# Antibody recognition of a CPCC domain

The site on this cysteine-rich CPCC domain-containing protein from Bacillota posed a mixed chemical problem. Exposed aromatic rings, which invite burial, lay among carboxylates and lysines, which are costly to strip of water. An antibody Fv had to cover the rings while accommodating the charges.

Target sequence: MKYTCPCCGYKTLDEKPPGTYDICEICFWEDDGYQYEHPDEDGANYVSFREAQQNFKKFGAKGEKSLQYVRKPNKSDIKGPNWKPLE

Starting Fv: VH: QVQLQQSGPRLVRPSQTLSLTCAISGDSVSNSYALWSWIRQSPSRGLEWLGRTRYYSKWHNDYAVSVKSRITVNPDTSRNQFTLQLNSVTPEDTALYYCARAYREEDTPVSALDYWGQGTLVTVSS VL: QSALTQPASVSGSPGQSITISCTGTSSDGKYRNYVSWYQQHPDKAPKVLLYEVNKRPSGVSSRFSGSKSGNTASLTISGLQAEDQADYHCSSLMSGIPWVFGGGTKLTVL

Predicted starting complex, target first:
Amino acid sequence: MKYTCPCCGYKTLDEKPPGTYDICEICFWEDDGYQYEHPDEDGANYVSFREAQQNFKKFGAKGEKSLQYVRKPNKSDIKGPNWKPLE
Amino acid sequence: QVQLQQSGPRLVRPSQTLSLTCAISGDSVSNSYALWSWIRQSPSRGLEWLGRTRYYSKWHNDYAVSVKSRITVNPDTSRNQFTLQLNSVTPEDTALYYCARAYREEDTPVSALDYWGQGTLVTVSS
Amino acid sequence: QSALTQPASVSGSPGQSITISCTGTSSDGKYRNYVSWYQQHPDKAPKVLLYEVNKRPSGVSSRFSGSKSGNTASLTISGLQAEDQADYHCSSLMSGIPWVFGGGTKLTVL
């Protein structure tokens, strides 16, 4: 069973976020519970949660240095039905 | 070059606290790219990762589920070292204990454990 | 609970190539991409040989190579030498949490 990544919204995580430190294979977001609760601060990811979401929308990863480690979503990937980006 | 030097007592009685120190030279314990880890090795369990501390904006600690209720890893920036404290030990905690560094640049995968201490054999016996 | 399975022992003669396998118990793709290998001689700390499946740190002989297929990573040692006799450990690492090690493989050079 896969859980929704808070950053990109795809069901890629093996444990229920937040705070699992699991890494999303689509956007490379590491599920840091501190950054989930403090979306404008750095932490396990060198970009904030808010910035990571914006970066994924812009170029497909949480940050530019993660691009070589991600994969693009494909037709078998499922978006969490209730996921919404930060406002 | 990075070197890790371990110290601490080698004999601990059951129910007491095991304490080990890892002194760092050639790097800083507050290096935001480093993850300072403790690993132990025994014939019955092989290599077992116990936990780590790292600094990024603040100190973050992560522990293996098997020891989470008993373990603390503390950084000490003034002495450039980090410690392992394992409470309520039993003979099953007898092992060769290592400190080690893992390394990660911004938003890349964590590399391997690239520097290891010399190891400290800790015996838990009455 | 993911564990890494390695053969308990392997052996080879000088000059031969040998391969040590490291198989995960889950189909988690992120495990397969971030396997590292360590060599450990008696009474010594482990020393890293490979990371990210097949990347070799500076100073490690090109006789050590790595690959993966499916849920199995492999360490290959070519041109086997007497000093290659040691224990070999695989580990799975993506974030460092949890950091999982295989049970280890004892290599004997005959």

All structures and binding outcomes here were predicted by computation, and none came from an assay. HC and LC mark the antibody's heavy and light chains, numbered sequentially rather than by an antibody convention. A script chose the substitutions, and each mutant was built on and compared with the incumbent, the best design so far.

## CDR-H3 and the surrounding loops

The first mutant combined HC Y33K, HC P109V, LC D28N and LC K30R. HC Y33 had rested against target Y46, and HC P109 against target F28 and Y69. LC D28 had sat near the like charge of target D14, while LC K30 formed salt bridges to target D14 and D22. The mutant scored about level with the incumbent and was set aside. LC N28 removed the repulsion, but LC R30 exchanged the salt bridges for contact with target I23, and packing on target Y46 and Y69 dwindled. Gains and losses may have cancelled.

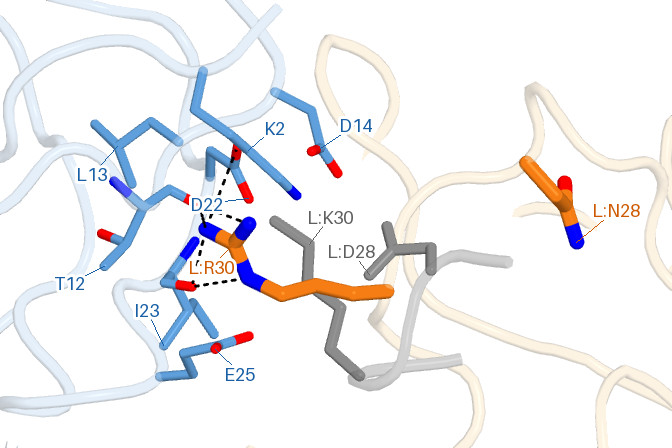
LC K30R and D28N near target D14, D22 and I23, with old side chains gray, new ones orange and target residues blue. In every panel, a dashed line is a polar contact in that particular model; the description keeps to bonds found in a majority of the models.

HC P109V was then made alone, replacing the CDR-H3 proline that lay against target F28 and Y69. It too scored about the same, and proline stayed. Valine touched the same rings, suggesting that either compact nonpolar residue could serve.

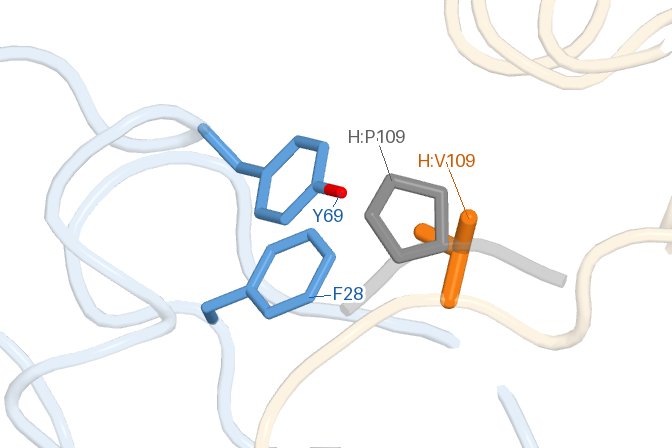
HC P109V beside target F28 and Y69.

Next came HC Y33F, R54Q and D107S with LC S95D. HC Y33, HC R54 and LC S95 had touched target Y46, A44 and I23, respectively. HC D107 had paired with target K62 and hydrogen-bonded to target Y46 and S66. This mutant scored far below the incumbent. No reliable binding geometry emerged, so contacts could not explain the drop.

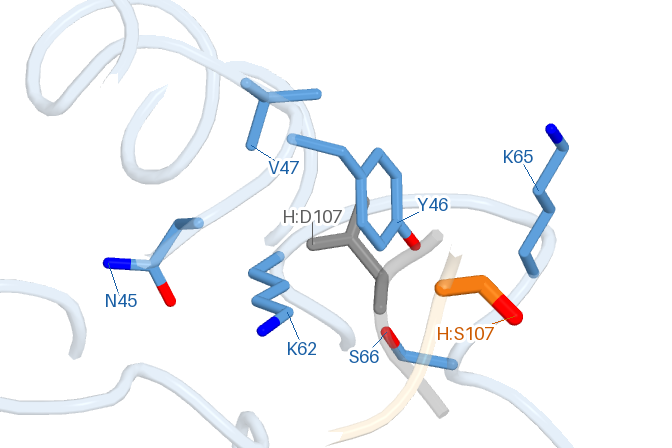
HC D107S with target Y46, K62, K65 and S66.

Another mutant joined HC Y33H, at the CDR-H1 contact with target Y46, to HC R104K, E106D and D107G. Those CDR-H3 residues had formed salt bridges with target E30, K65 and K62, respectively. It scored above the incumbent, and all four substitutions were carried forward. HC K104 and D106 preserved their bridges, although the lysine lay near the like charge of target K62. HC G107 kept only the backbone hydrogen bond to target S66, HC H33 had no stable contact, and LC S95 gained a hydrogen bond to target D22. The bridge to target K62 appeared dispensable, but this comparison could not apportion credit.

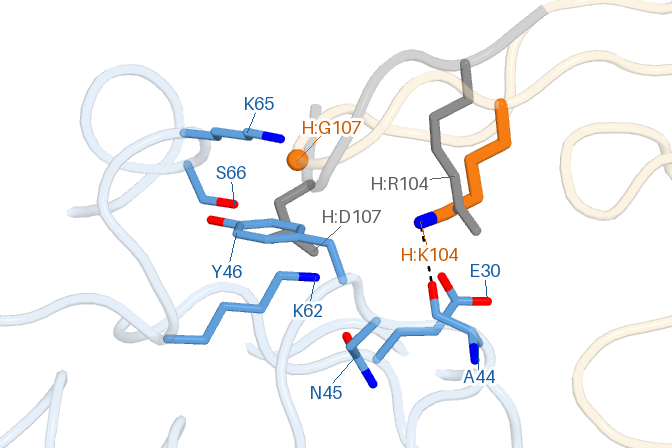
HC D107G and R104K with target E30, K62 and S66.

## CDR-H2 and the charged contacts of CDR-H3

HC Y56N replaced a CDR-H2 ring lying against target G43. The result scored below the incumbent. Asparagine still touched that glycine, but the bridge from HC D106 to target K65 disappeared. The larger ring may have helped seat the heavy chain.

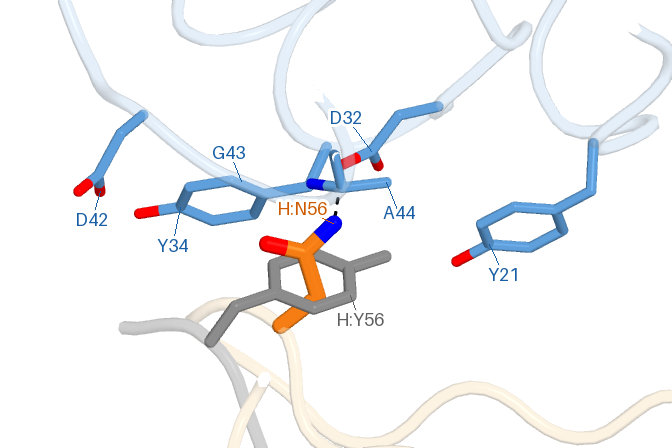
HC Y56N near target D32, Y34 and G43.

HC R54W, K58N, K104F and D106W were introduced together. HC R54 had grazed target A44, HC K58 had leaned on target Y34, and HC K104 and D106 had paired with target E30 and K65. The combination scored far below the incumbent and could not be placed with confidence. Exchanging charge partners for bulky rings was a plausible cause, though no substitution was isolated.

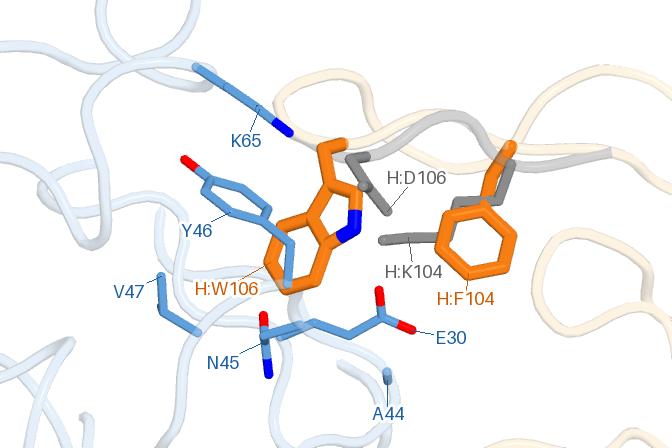
HC D106W and K104F laid onto the earlier design's pose, near target E30, Y46 and K65.

HC G107D restored the original aspartate where glycine had bonded through its backbone to target S66. This reversal scored below the incumbent. Aspartate kept the bond and pressed against target K62, K65 and S66 without recovering its salt bridge, while LC S95 lost its contacts with target D14 and D22. Glycine itself was therefore favored in this background, perhaps for its small size or backbone freedom.

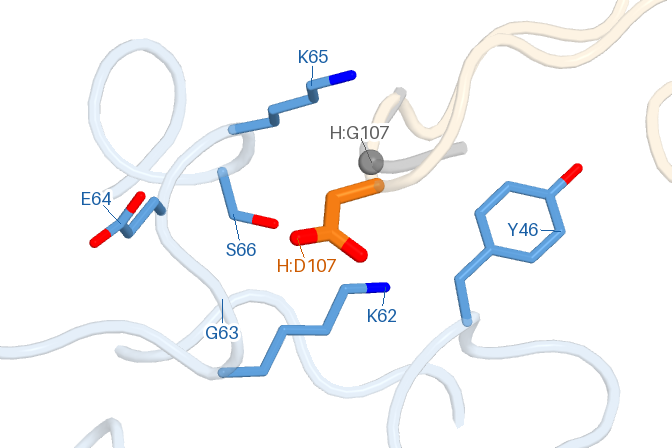
HC G107D beside target K62, K65 and S66.

HC G107E put a longer acid at the same backbone contact with target S66. It also scored below glycine. Glutamate hydrogen-bonded to the backbone of target E64, K65 and S66, but HC P109 lost contact with target Y69. Accommodating a side chain here may have cost more elsewhere than the local bonds repaid.

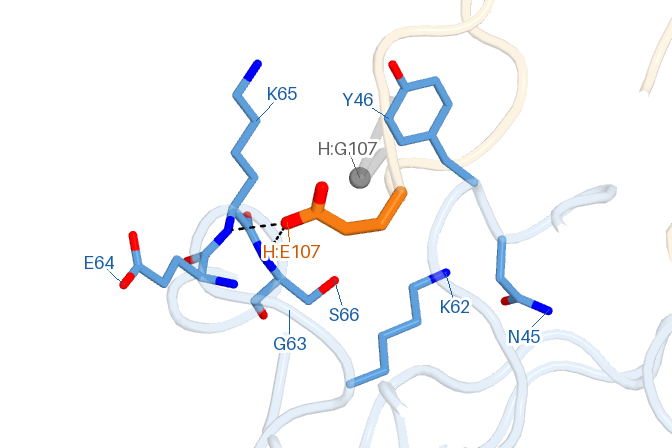
HC G107E alongside target K62 through S66.

The following mutant carried HC S57T, K104V and G107L with LC Y34R. HC S57 had brushed target Y34 and D42, HC K104 and G107 had held target E30 and S66, and LC Y34 had met target F28. It scored far below the incumbent, and its modelled placement was uncertain. Losing the lysine's charge or the glycine could have contributed.

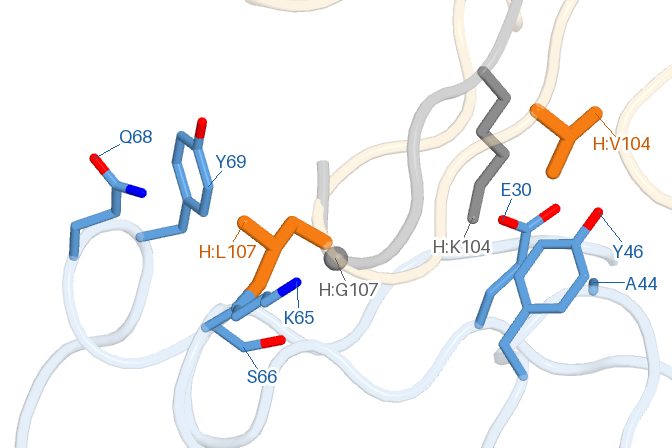
HC G107L and K104V with target E30, K65 and S66.

## CDR-L3 and the target strand

LC P98R replaced a CDR-L3 proline that had no lasting target contact. The mutant scored above the incumbent and took its place. Arginine only grazed target E15 and T20, but LC G96 gained a backbone-to-backbone hydrogen bond with target Y21, and LC I97 packed against that residue. Removing proline may have let the loop settle along the target strand, with the positive charge suiting the acidic surroundings.

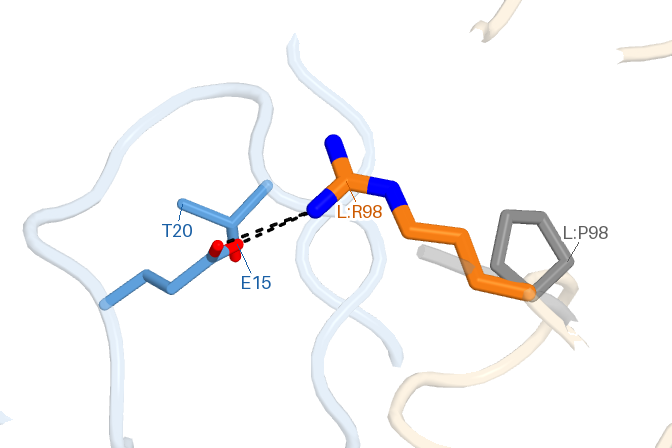
LC P98R near target E15 and T20.

LC I97T then altered the neighbor resting on target Y21. It scored far above the incumbent and was retained. Threonine kept that packing, while CDR-L1 gained contacts from LC K30 to target E25 and from LC Y31 to target I23. A smaller, more polar branched residue may have allowed the light chain a closer fit, although the local contacts did not explain the size of the gain.

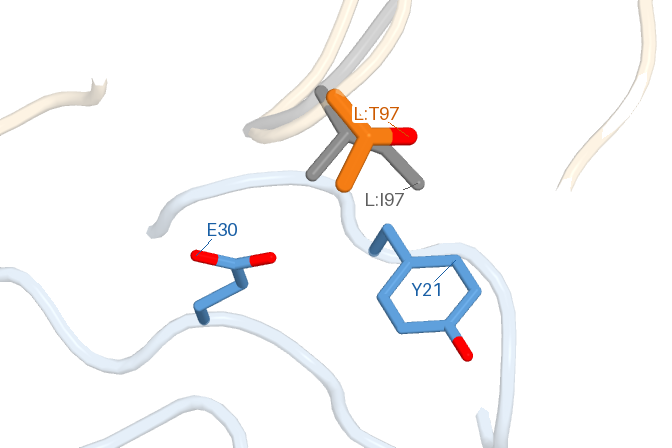
LC I97T with target Y21 and E30.

## The aromatic patch

HC S32T was combined with LC G29A, Y34F and R98M. HC S32 and LC G29 had lacked stable contacts, LC Y34 had packed against target F28 and Y69, and LC R98 had skimmed target E15. The mutant scored far below the incumbent. LC F34 kept the aromatic contacts and the other new residues made no steady ones, but HC Y56 lost its hydrogen bond to target D32 and its packing on target Y34. Such distant losses suggested a shift of the whole Fv, traceable to no single substitution.

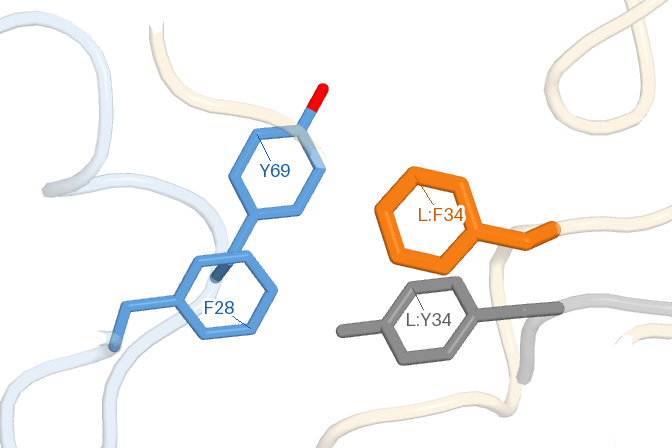
LC Y34F beside target F28 and Y69.

A further mutant joined HC T108G to LC Y34F, M94K and T97I. HC T108 had touched target Y69, LC Y34 target F28 and Y69, and LC T97 target Y21, whereas LC M94 had no steady partner. This set scored below the incumbent. HC G108 only brushed the patch, LC F34 lost target Y69, LC K94 found no partner, and LC I97 still met target Y21. Thinner aromatic packing and reversal of the favorable threonine substitution were both plausible costs.

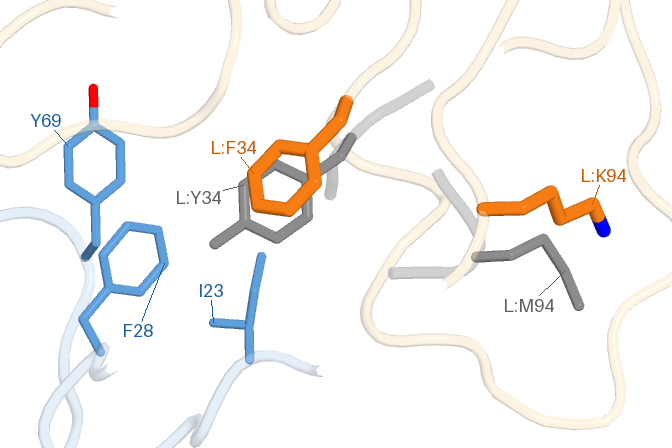
LC Y34F and M94K near target I23, F28 and Y69.

## CDR-H2 and the light-chain rim

HC S57D and H60R were made with LC S27R and E52V. Both heavy-chain residues had rested on target Y34, LC E52 had touched target Y69, and LC S27 had no stable contact. The design scored far below the incumbent. HC R60 formed a salt bridge with target D32, but HC Y56 lost its hold on target D32 and Y34. HC D57 approached the like charge of target E41, and neither new light-chain residue engaged the target. Repulsion, lost packing and displacement of HC Y56 may together have outweighed the new bridge.

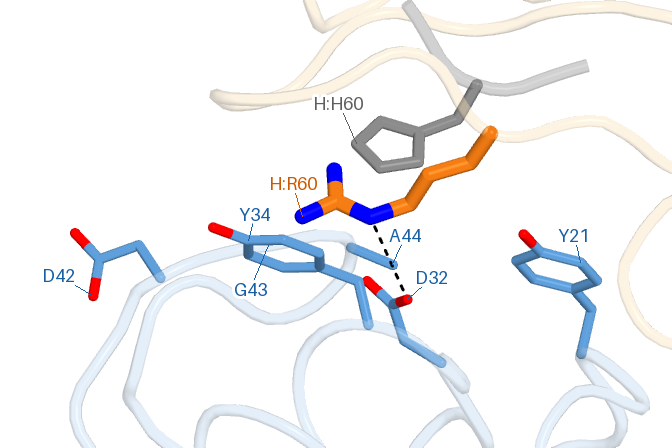
HC H60R with target D32 and Y34.

HC R52P replaced a CDR-H2 arginine that had only fleetingly met target Y21. It scored below the incumbent. Proline made no stable contact, and HC Y56 gained a hydrogen bond to target Y21. The contacts offered no clear explanation, though proline may have strained the backbone.

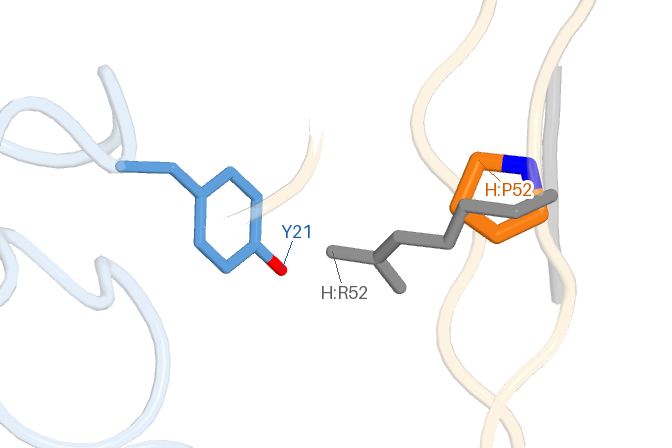
HC R52P near target Y21.

LC S27E added a charge at a CDR-L1 position with no steady target partner. The mutant scored on a par with the incumbent, and serine was kept. Glutamate likewise stayed clear of the target, probably facing solvent.

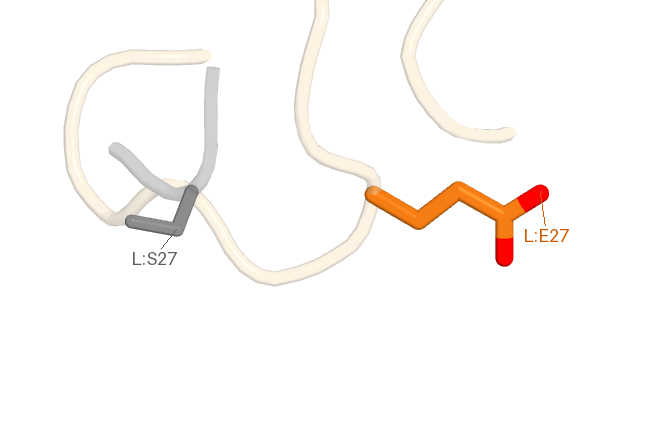
LC S27E, with the old binder laid onto the new pose and no target residue close enough to draw.

## The assembled interface

The best design was the LC I97T mutant, which also carried HC Y33H, R104K, E106D and D107G and LC P98R. It scored far above the starting Fv, and its interface was predicted with confidence.

Final Fv: VH: QVQLQQSGPRLVRPSQTLSLTCAISGDSVSNSHALWSWIRQSPSRGLEWLGRTRYYSKWHNDYAVSVKSRITVNPDTSRNQFTLQLNSVTPEDTALYYCARAYKEDGTPVSALDYWGQGTLVTVSS VL: QSALTQPASVSGSPGQSITISCTGTSSDGKYRNYVSWYQQHPDKAPKVLLYEVNKRPSGVSSRFSGSKSGNTASLTISGLQAEDQADYHCSSLMSGTRWVFGGGTKLTVL

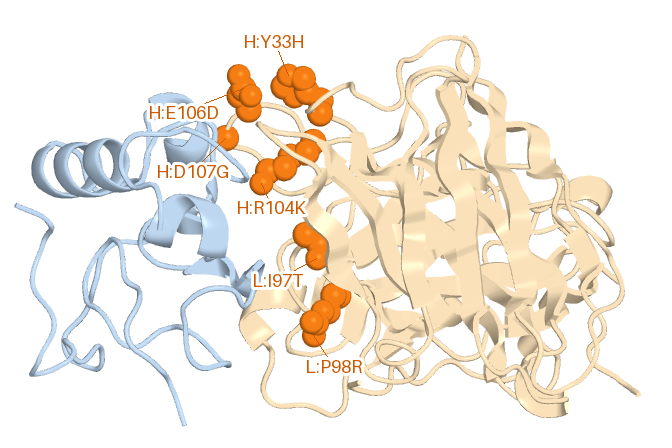
The final complex, with the target pale blue, the binder pale orange and side chains that differ from the start as orange spheres.

In the heavy chain, the predictions favored a cation at HC 104 for target E30, an acid at HC 106 for target K65, and glycine at HC 107 against target S66. Tyrosine at HC 56 bonded to target D32 and joined HC S57, K58 and H60 around target Y34. The patch of target F28 and Y69 was covered by HC T108, LC Y34, LC E52 and a compact nonpolar residue at HC 109.

Along the target strand, the predictions favored threonine over isoleucine at LC 97 and arginine over proline at LC 98, with the LC G96 backbone bonded to target Y21. LC K30 supplied a cation for target D14 and D22, and LC Y31 a ring for target I23.

The predictions disfavored acidic side chains at HC 107, asparagine at HC 56 and proline at HC 52. Combinations that removed the HC 104 charge or pulled HC Y56 away from target D32 also fared poorly. An added hydrogen bond or salt bridge was no assurance of better predicted binding when contacts elsewhere were lost.